Designing a minibinder for a DnaT-like protein from Methanothrix

An arginine on one of the target's loops offers a partner both a positively charged side chain and a stretch of backbone available for hydrogen bonding. It belongs to a DnaT-like ssDNA-binding protein from Methanothrix sp., of which the sequence here may be a single domain. The binder was a minibinder of 63 residues. Every structure and every effect on binding described here was predicted by computation, not measured.

Target sequence: MTEFSDSYIETDAELEALIGADPRASAIALKALAAASQEWYCAEATRHIDQLRLRGDKYDSTQDRAFPRVIDGIIVGDSDQNAVVPDDVLRACMEEAIALYAYYASTSEQKRASLQAQGVKSYSIGDLS

Starting binder: MKERDAKYLAKFLKDIAPYYDGREDVSLEEIEEFIEENKDDKTYRELRDAVYDRIDEIYEERR

Predicted complex (target, then binder):
């Protein structure tokens, strides 16, 4: 188990649990990445959430992350109002991480596909499967 | 931006919608339509910010 820095999703095990049996190719691929790569996508997704125009205020004014929050006088965390990151925020972080991976993987695949159409074989990654 | 990437953006926004300081009345269908119309000439972040502006525009039209 690898701990993630700067991420609402705190470990590779938590990311795996959130993805679960999701059949999307990008979700399967993200789940299979090295933990350091997964951390990068989860941390970037976390920054994207924190940049949103969010309701209410930080639960603790000194916390680094936007969540947990207080909205309309209510601690927004779990169903008992514990000051934790809400489950649907964790799901949003996972969805954004998958989307970021899909974007970057698509860009790389488009470049490789263009080279293959020109008759260039993979010269540095021919052993990848 | 590919159609699959636009669907990912819409799904992300749906998950975060309860916490977003915007107009809860704006439907995912309206957001998805806007995303589809604008995906080709914007980065992910630019499109996301444009969606915020579109939400405000829709709100003002319906006041």
């Amino acid at each position: 188990m690898t701990e993630f820095s700067d991420s609402y999703i705190e470990t590779d095990a938590e990311l795996e649990a959130l993805i679960g049996a999701d059949p999307r190719a990008s979700a399967i691929a993200l789940k299979a990445l090295a933990a350091a790569s997964q951390e990068w996508y989860c941390a970037e997704a976390t920054r994207h959430i924190d940049q949103l125009r969010l309701r209410g205020d930080k639960y603790d004014s000194t916390q680094d992350r936007a969540f947990p929050r207080v909205i309309d006088g209510i601690i927004v965390g779990d169903s008992d109002q514990n000051a934790v990151v809400p489950d649907d925020v964790l799901r949003a972080c996972m969805e954004e991480a998958i989307a970021l991976y899909a974007y970057y993987a698509s860009t790389s695949e488009q470049k490789r596909a263009s080279l293959q159409a020109q008759g260039v074989k993979s010269y540095s990654i021919g052993d990848l499967s | 931006m590919k159609e699959r990437d636009a669907k990912y953006l819409a799904k992300f926004l749906k998950d975060i919608a309860p916490y977003y300081d915007g107009r809860e009345d704006v439907s995912l269908e309206e957001i998805e339509e806007f995303i589809e119309e604008n995906k080709d000439d914007k980065t992910y972040r630019e499109l996301r910010d444009a969606v915020y502006d579109r939400i405000d525009e829709i709100y003002e039209e319906r006041r």

That arginine, R53, lay beside a helical surface of the target where nonpolar residues such as A92, I98 and A99 mingled with the acidic E95 and E96. The binder's first helix ran across this surface, the loop after it followed the target's R53 to R55, and its third helix reached the target's L52, R53 and E96. Each step mutated the binder and was compared with the reference, the best design up to that point.

Step 1. The mutation P18->L replaced a proline in the binder's first helix whose backbone was hydrogen-bonded to the target's R55. The variant came out behind in the prediction, and the starting design remained the reference. No reliable binding pose emerged, so the leucine's contacts were unknown. Proline restricts the backbone, and it may have held this end of the helix in a shape suited to the target's loop.

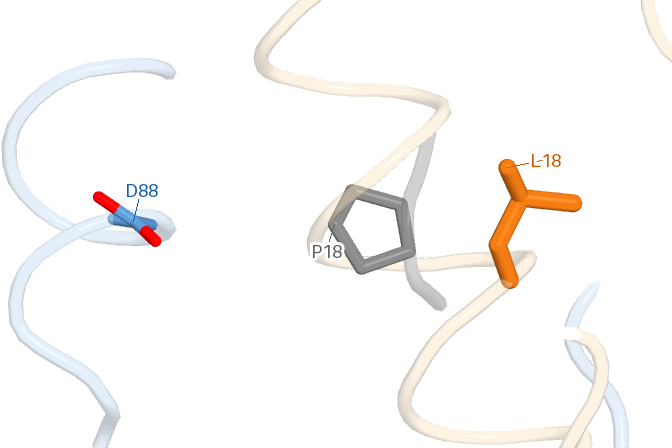
P18->L near the target's D88, with the old side chain in gray, the new one in orange and target residues in blue. In every panel, a dashed line is a polar contact in that particular model; only those that persist from model to model count as bonds in the text.

Step 2. R45->L changed an arginine in the binder's third helix that had no consistent contact with the target. The modelled interface improved greatly, and this design became the reference. L45 rested against the target's Y103, as the binder's Y44 now did too. The binder's I16 also reached target V89 and its Y52 formed a hydrogen bond to the backbone of target H48, while its Y20 left R53. A compact nonpolar side chain probably suited the aromatic ring of Y103 better than a long, charged one that preferred water.

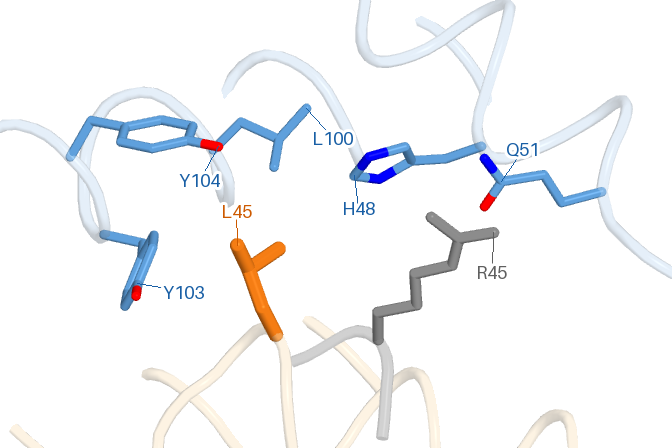
R45->L among the target's H48, Q51, L100, Y103 and Y104.

Step 3. D15->E and Y44->W were made together. In the binder's first helix, D15 had touched the target's R91 and A92, close to the like charge of E95. In the third, Y44 had lain against target E96, A99 and Y103 and hydrogen-bonded to E96. Computed binding went down sharply, and neither mutation was kept. E15 gained a salt bridge to R91, but W44, though it kept the tyrosine's neighbours, lost the hydrogen bond, and the binder's L45 parted from Y103. The bulkier ring may have unsettled this patch, although the paired change left the blame uncertain.

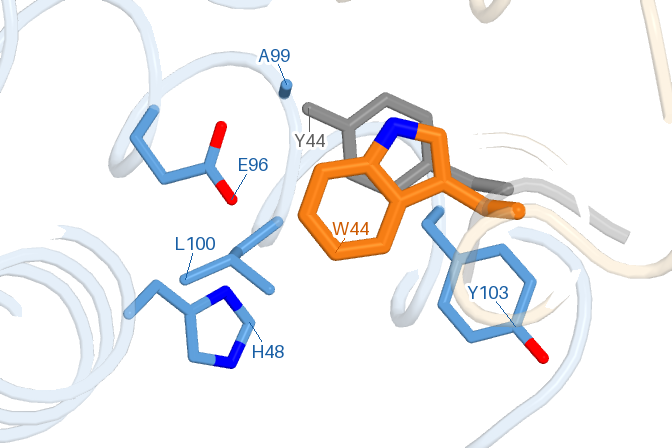
Y44->W beside the target's H48, E96, A99, L100 and Y103.

Step 4. R4->Y altered a residue early in the binder's first helix that had touched the target's A102 and donated a hydrogen bond to its backbone. The design ranked worse and was set aside. Y4 found no stable partner, and the binder's Y52 lost its contacts with target H48 and Q51. Arginine's flexible reach probably let it meet a backbone carbonyl that the stiffer tyrosine could not.

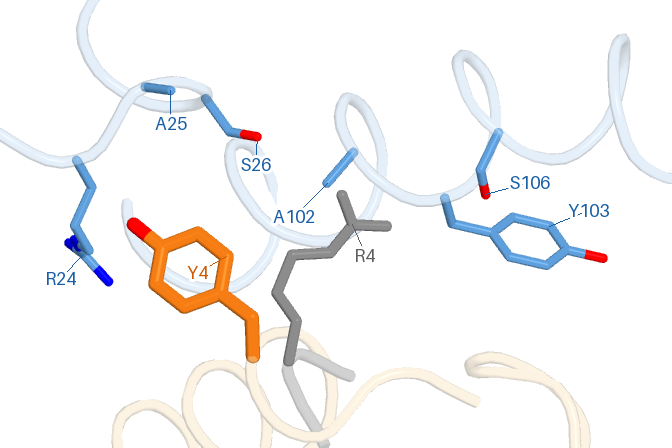
R4->Y near the target's R24, S26, A102, Y103 and S106.

Step 5. Y44->L, made alone, removed the binder tyrosine that bonded to the target's E96 and lay against A99 and Y103. The modelled interface deteriorated badly, so the reference stood. L44 still touched A99 and Y103 but had no contact with E96, and the binder's I16 and Y52 lost contacts elsewhere. Nonpolar packing was apparently not enough here. Like tryptophan in step 3, leucine lacked the hydroxyl through which tyrosine could bond to the carboxylate.

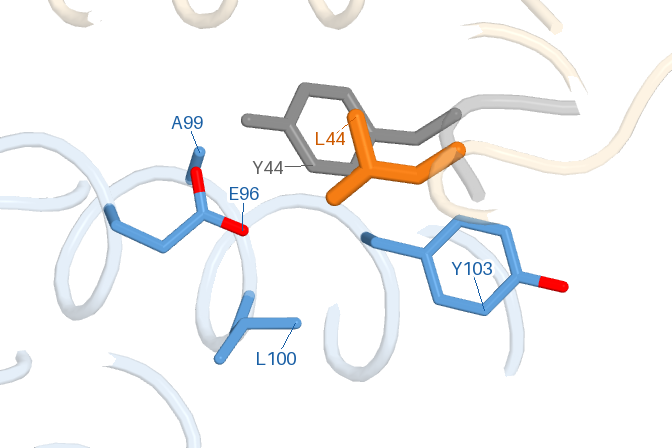
Y44->L with the target's E96, A99, L100 and Y103.

Step 6. D21->P was combined with Y44->L. D21, in the binder's loop, had touched the target's R53 and R55 and shared a backbone hydrogen bond with R53, while Y44 had bridged target E96, A99 and Y103. The pair fell far behind in the prediction and was discarded. No dependable pose was obtained. Proline has no amide hydrogen and could have disrupted the backbone pairing, but Y44->L had already been very costly alone, so the proline's share could not be judged.

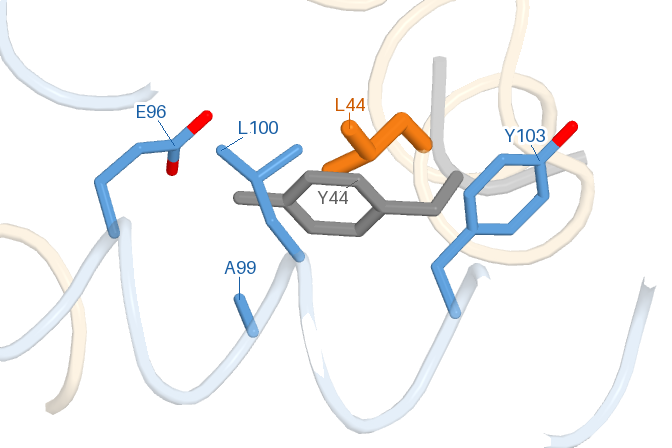
Y44->L near the target's E96, A99, L100 and Y103, with the variant superimposed on the earlier design's pose.

Step 7. R4->Y and Y44->K replaced the binder residues that hydrogen-bonded to the target's A102 backbone and to E96, respectively. This variant ranked much worse, leaving the reference unchanged. Its placement on the target was too uncertain to show contacts. Lysine could in principle pair with E96, but it offers no ring to lay against A99 and Y103. Since R4->Y alone had cost less, the lysine plausibly added to the loss.

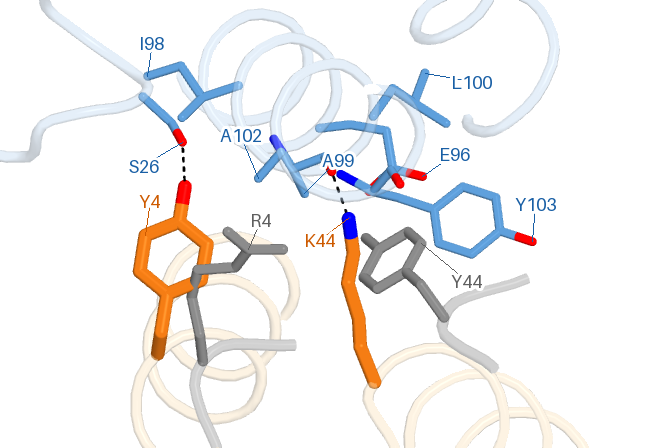
Y44->K and R4->Y with the target's S26, E96, I98, A99, L100, A102 and Y103.

Step 8. K11->Y exchanged a lysine in the binder's first helix that had touched both the target's E95 and the similarly charged R24. Computed binding dropped steeply, and the lysine was retained. Y11 touched only E95, and the binder's I16 and Y52 lost contacts, although its Y20 regained R53. Any relief of repulsion from R24 seems to have been outweighed by the loss of a flexible, positive side chain beside E95.

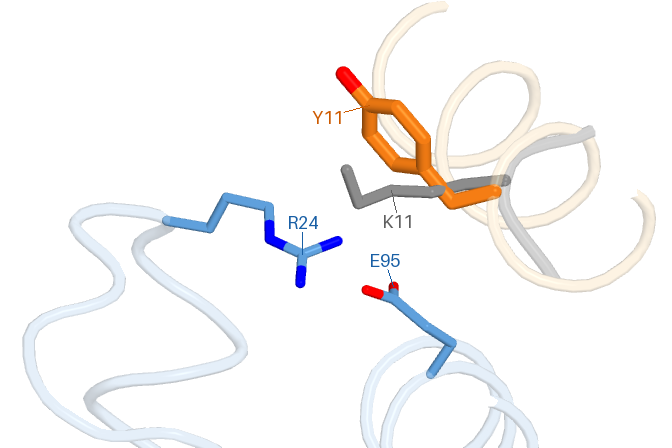
K11->Y beside the target's R24 and E95.

Step 9. Y8->V was paired with D56->E. Y8, in the binder's first helix, had spread across the target's R24, S26, I98, A99 and A102, and D56, in the third, had formed a salt bridge with target R53. The prediction put the variant well behind, and it was dropped. The model could not place it with confidence. Valine is probably too short to cover the tyrosine's patch, whereas glutamate preserves the charge at 56, but this step could not separate the two.

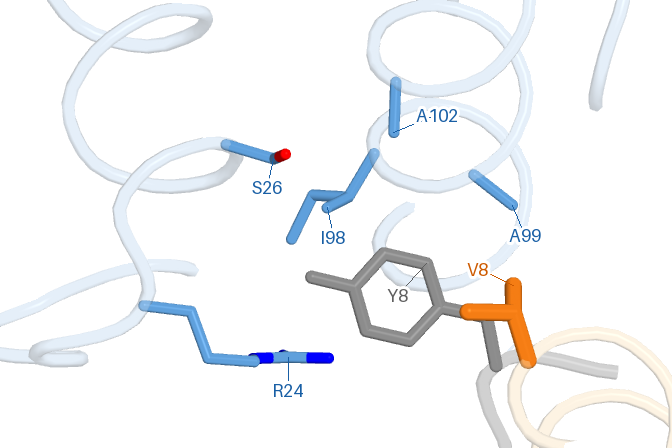
Y8->V among the target's R24, S26, I98, A99 and A102.

Step 10. D15->R and D21->E were introduced together. The binder's D15 had lain against the target's R91 and A92 near E95, and its D21 had run alongside target R53 and R55. Computed binding went up, and both mutations passed into the new reference. R15 formed a salt bridge with target D88 and still touched R91 and A92, despite sharing R91's charge. E21 kept the aspartate's contacts, including the backbone bond to R53, while the binder's Y19 lost its hold on target P86 and D88. Removing a negative charge near E95 and pairing with D88 was a plausible explanation, though neither mutation was tested alone.

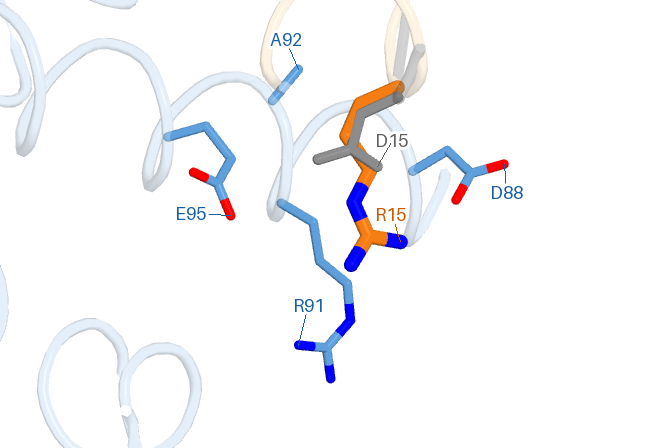
D15->R with the target's D88, R91, A92 and E95.

Step 11. Y8->F and Y20->D took the hydroxyl from the binder ring that covered target R24, I98, A99 and A102, and put an acid at a loop position that had only grazed target R53, L54 and R55. The result ranked far worse and was not carried forward. It yielded no trustworthy pose, so contacts could not explain the loss. The hydroxyl of Y8 may have mattered, or Y20 may have supported the binder's own loop.

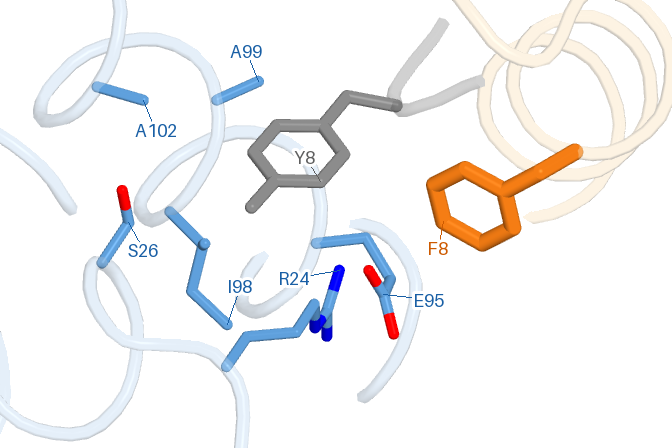
Y8->F near the target's R24, S26, E95, I98, A99 and A102, with the variant overlaid on the earlier design's pose.

Step 12. Y8->K changed only the binder tyrosine that lay across the target's R24, I98, A99 and A102. The modelled interface deteriorated severely, and the reference was kept. K8 touched I98 and A99 but neither R24 nor A102, and the binder's R4 also lost its hold on A102. A narrow, charged side chain was probably a poor cover for this largely nonpolar patch, especially with the positive R24 at its edge.

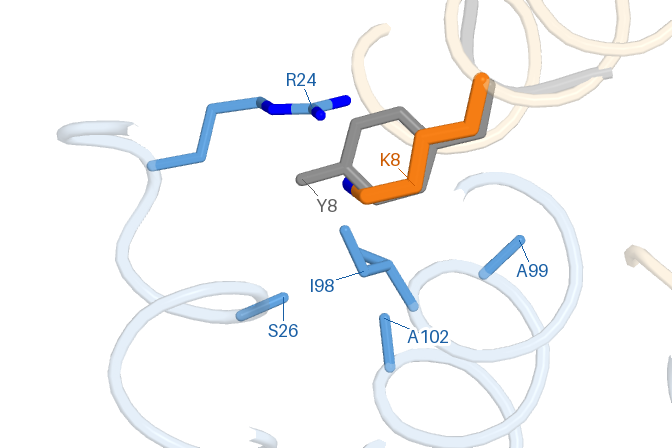
Y8->K among the target's R24, S26, I98, A99 and A102.

Step 13. L45->Y enlarged the binder residue that rested on the target's Y103. The design came out far behind in the prediction, so leucine stayed. Y45 reached target H48 and L100 as well as Y103, but the binder's T43 and Y44 both lost contact with Y103. The larger ring may have made room for itself at its neighbours' expense, a reminder that one side chain can touch more of a target while the overall fit suffers.

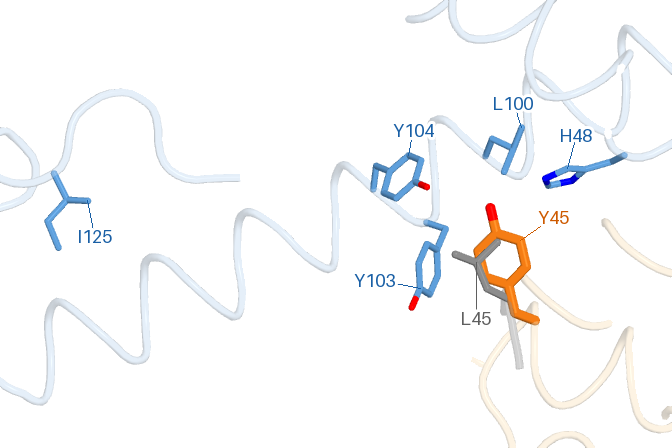
L45->Y with the target's H48, L100, Y103, Y104 and I125.

Step 14. E21->H and Y59->Q both concerned the target's R53. The binder's E21 had bonded to its backbone and also touched R55, while Y59, in the third helix, had lain against R53. Computed binding went down, and both mutations were rejected. H21 preserved the backbone bond but lost R55, and Q59 traded ring packing for a hydrogen bond to R53. The salt bridge from the binder's E60 to R53 disappeared, as did the bond from its Y52 to target H48. This arginine-rich loop may have preferred acidic and aromatic partners, though the two effects were not separable.

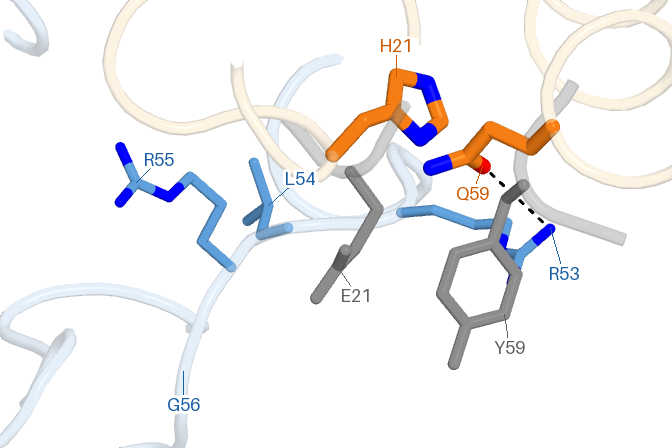
E21->H and Y59->Q along the target's R53, L54, R55 and G56.

Step 15. I16->Y accompanied L45->K. I16, in the binder's first helix, had nestled against the target's L52, F67 and A92, and L45 against target Y103. The variant ranked much worse and was abandoned. The binder had adopted a different pose, in which Y16 touched target F67, I71, V76, D88 and V89 and hydrogen-bonded to D88 and the R55 backbone, much as Y19 had done in the starting design. K45 made no lasting contact, echoing the original arginine. Extra bulk at 16, charge at 45, or both could have driven the shift.

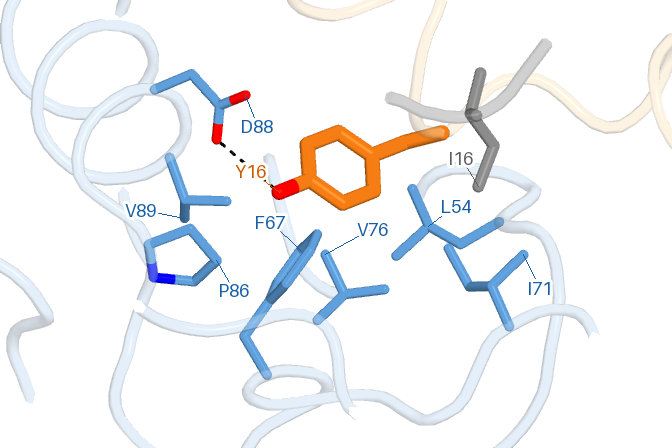
I16->Y near the target's L54, F67, I71, V76, P86, D88 and V89, with the old binder superimposed on the new pose.

Step 16. K11->R and R15->W changed adjacent turns of the binder's first helix. K11 had touched the target's E95 near R24, and R15 had paired with target D88 while lying against R91 and A92. The modelled interface improved, making this the reference. R11 formed a salt bridge with E95 and leaned on R24. W15 gave up the salt bridge to D88 but spread over D88, R91, A92 and E95. The binder's Y19 recovered its hydrogen bond to D88, while its E21 lost R55. A broad, uncharged ring may have covered this surface without repelling either R91 or E95, but the credit belonged to the pair.

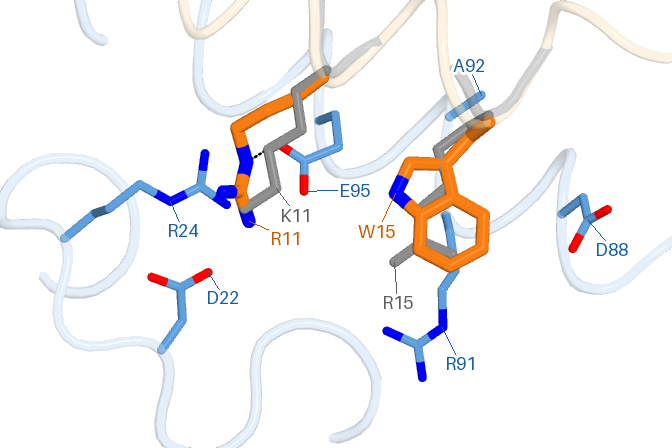
R15->W and K11->R with the target's D22, R24, D88, R91, A92 and E95.

Step 17. I16->V shortened the binder side chain that touched the target's L52, F67 and A92. Computed binding was essentially unchanged, and the reference kept its isoleucine. V16 touched only L52, which suggested that the contacts with F67 and A92 contributed little in this setting.

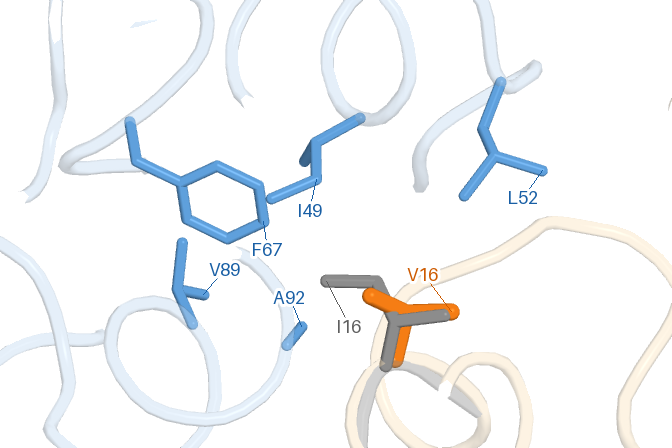
I16->V among the target's I49, L52, F67, V89 and A92.

The best design was the one from step 16. It differed from the start by K11->R, D15->W, D21->E and R45->L, ranked far better in the prediction, and had a confidently modelled interface.

Final binder: MKERDAKYLARFLKWIAPYYEGREDVSLEEIEEFIEENKDDKTYLELRDAVYDRIDEIYEERR

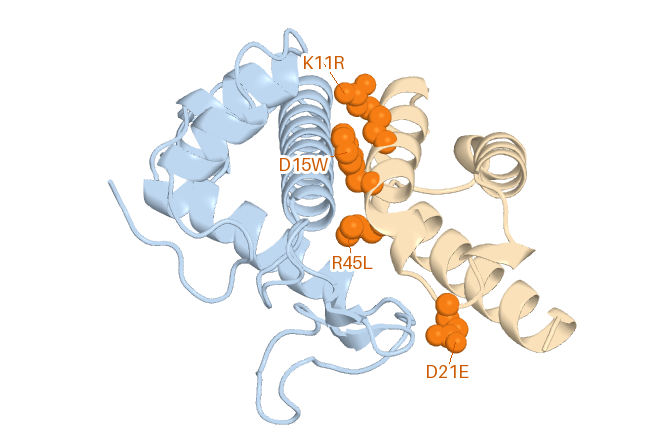
The whole final complex, with the target in pale blue, the binder in pale orange and the side chains that differ from the start as orange spheres.

Along the target's helical surface, the predictions favored tyrosine at binder position 8 to cover I98, A99 and A102, and tyrosine at 44 to combine packing on A99 and Y103 with a hydrogen bond to E96. They favored a compact nonpolar leucine at 45 against Y103, arginine at 4 for the A102 backbone, and a positive side chain at 11 beside E95. Tryptophan at 15, over R91 and A92, did best in company with R11, and either isoleucine or valine served at 16 against L52.

At the target's loop, the favored designs kept proline at binder position 18, backbone hydrogen bonds from positions 18, 19 and 21, and acidic and aromatic side chains around R53. The binder's F12 and Y19 were embedded in the modelled interface but were never varied. The predictions argued against putting lysine at 8, tyrosine at 4 or 11, or a large or positively charged residue at 45, and against giving up the tyrosine at 44.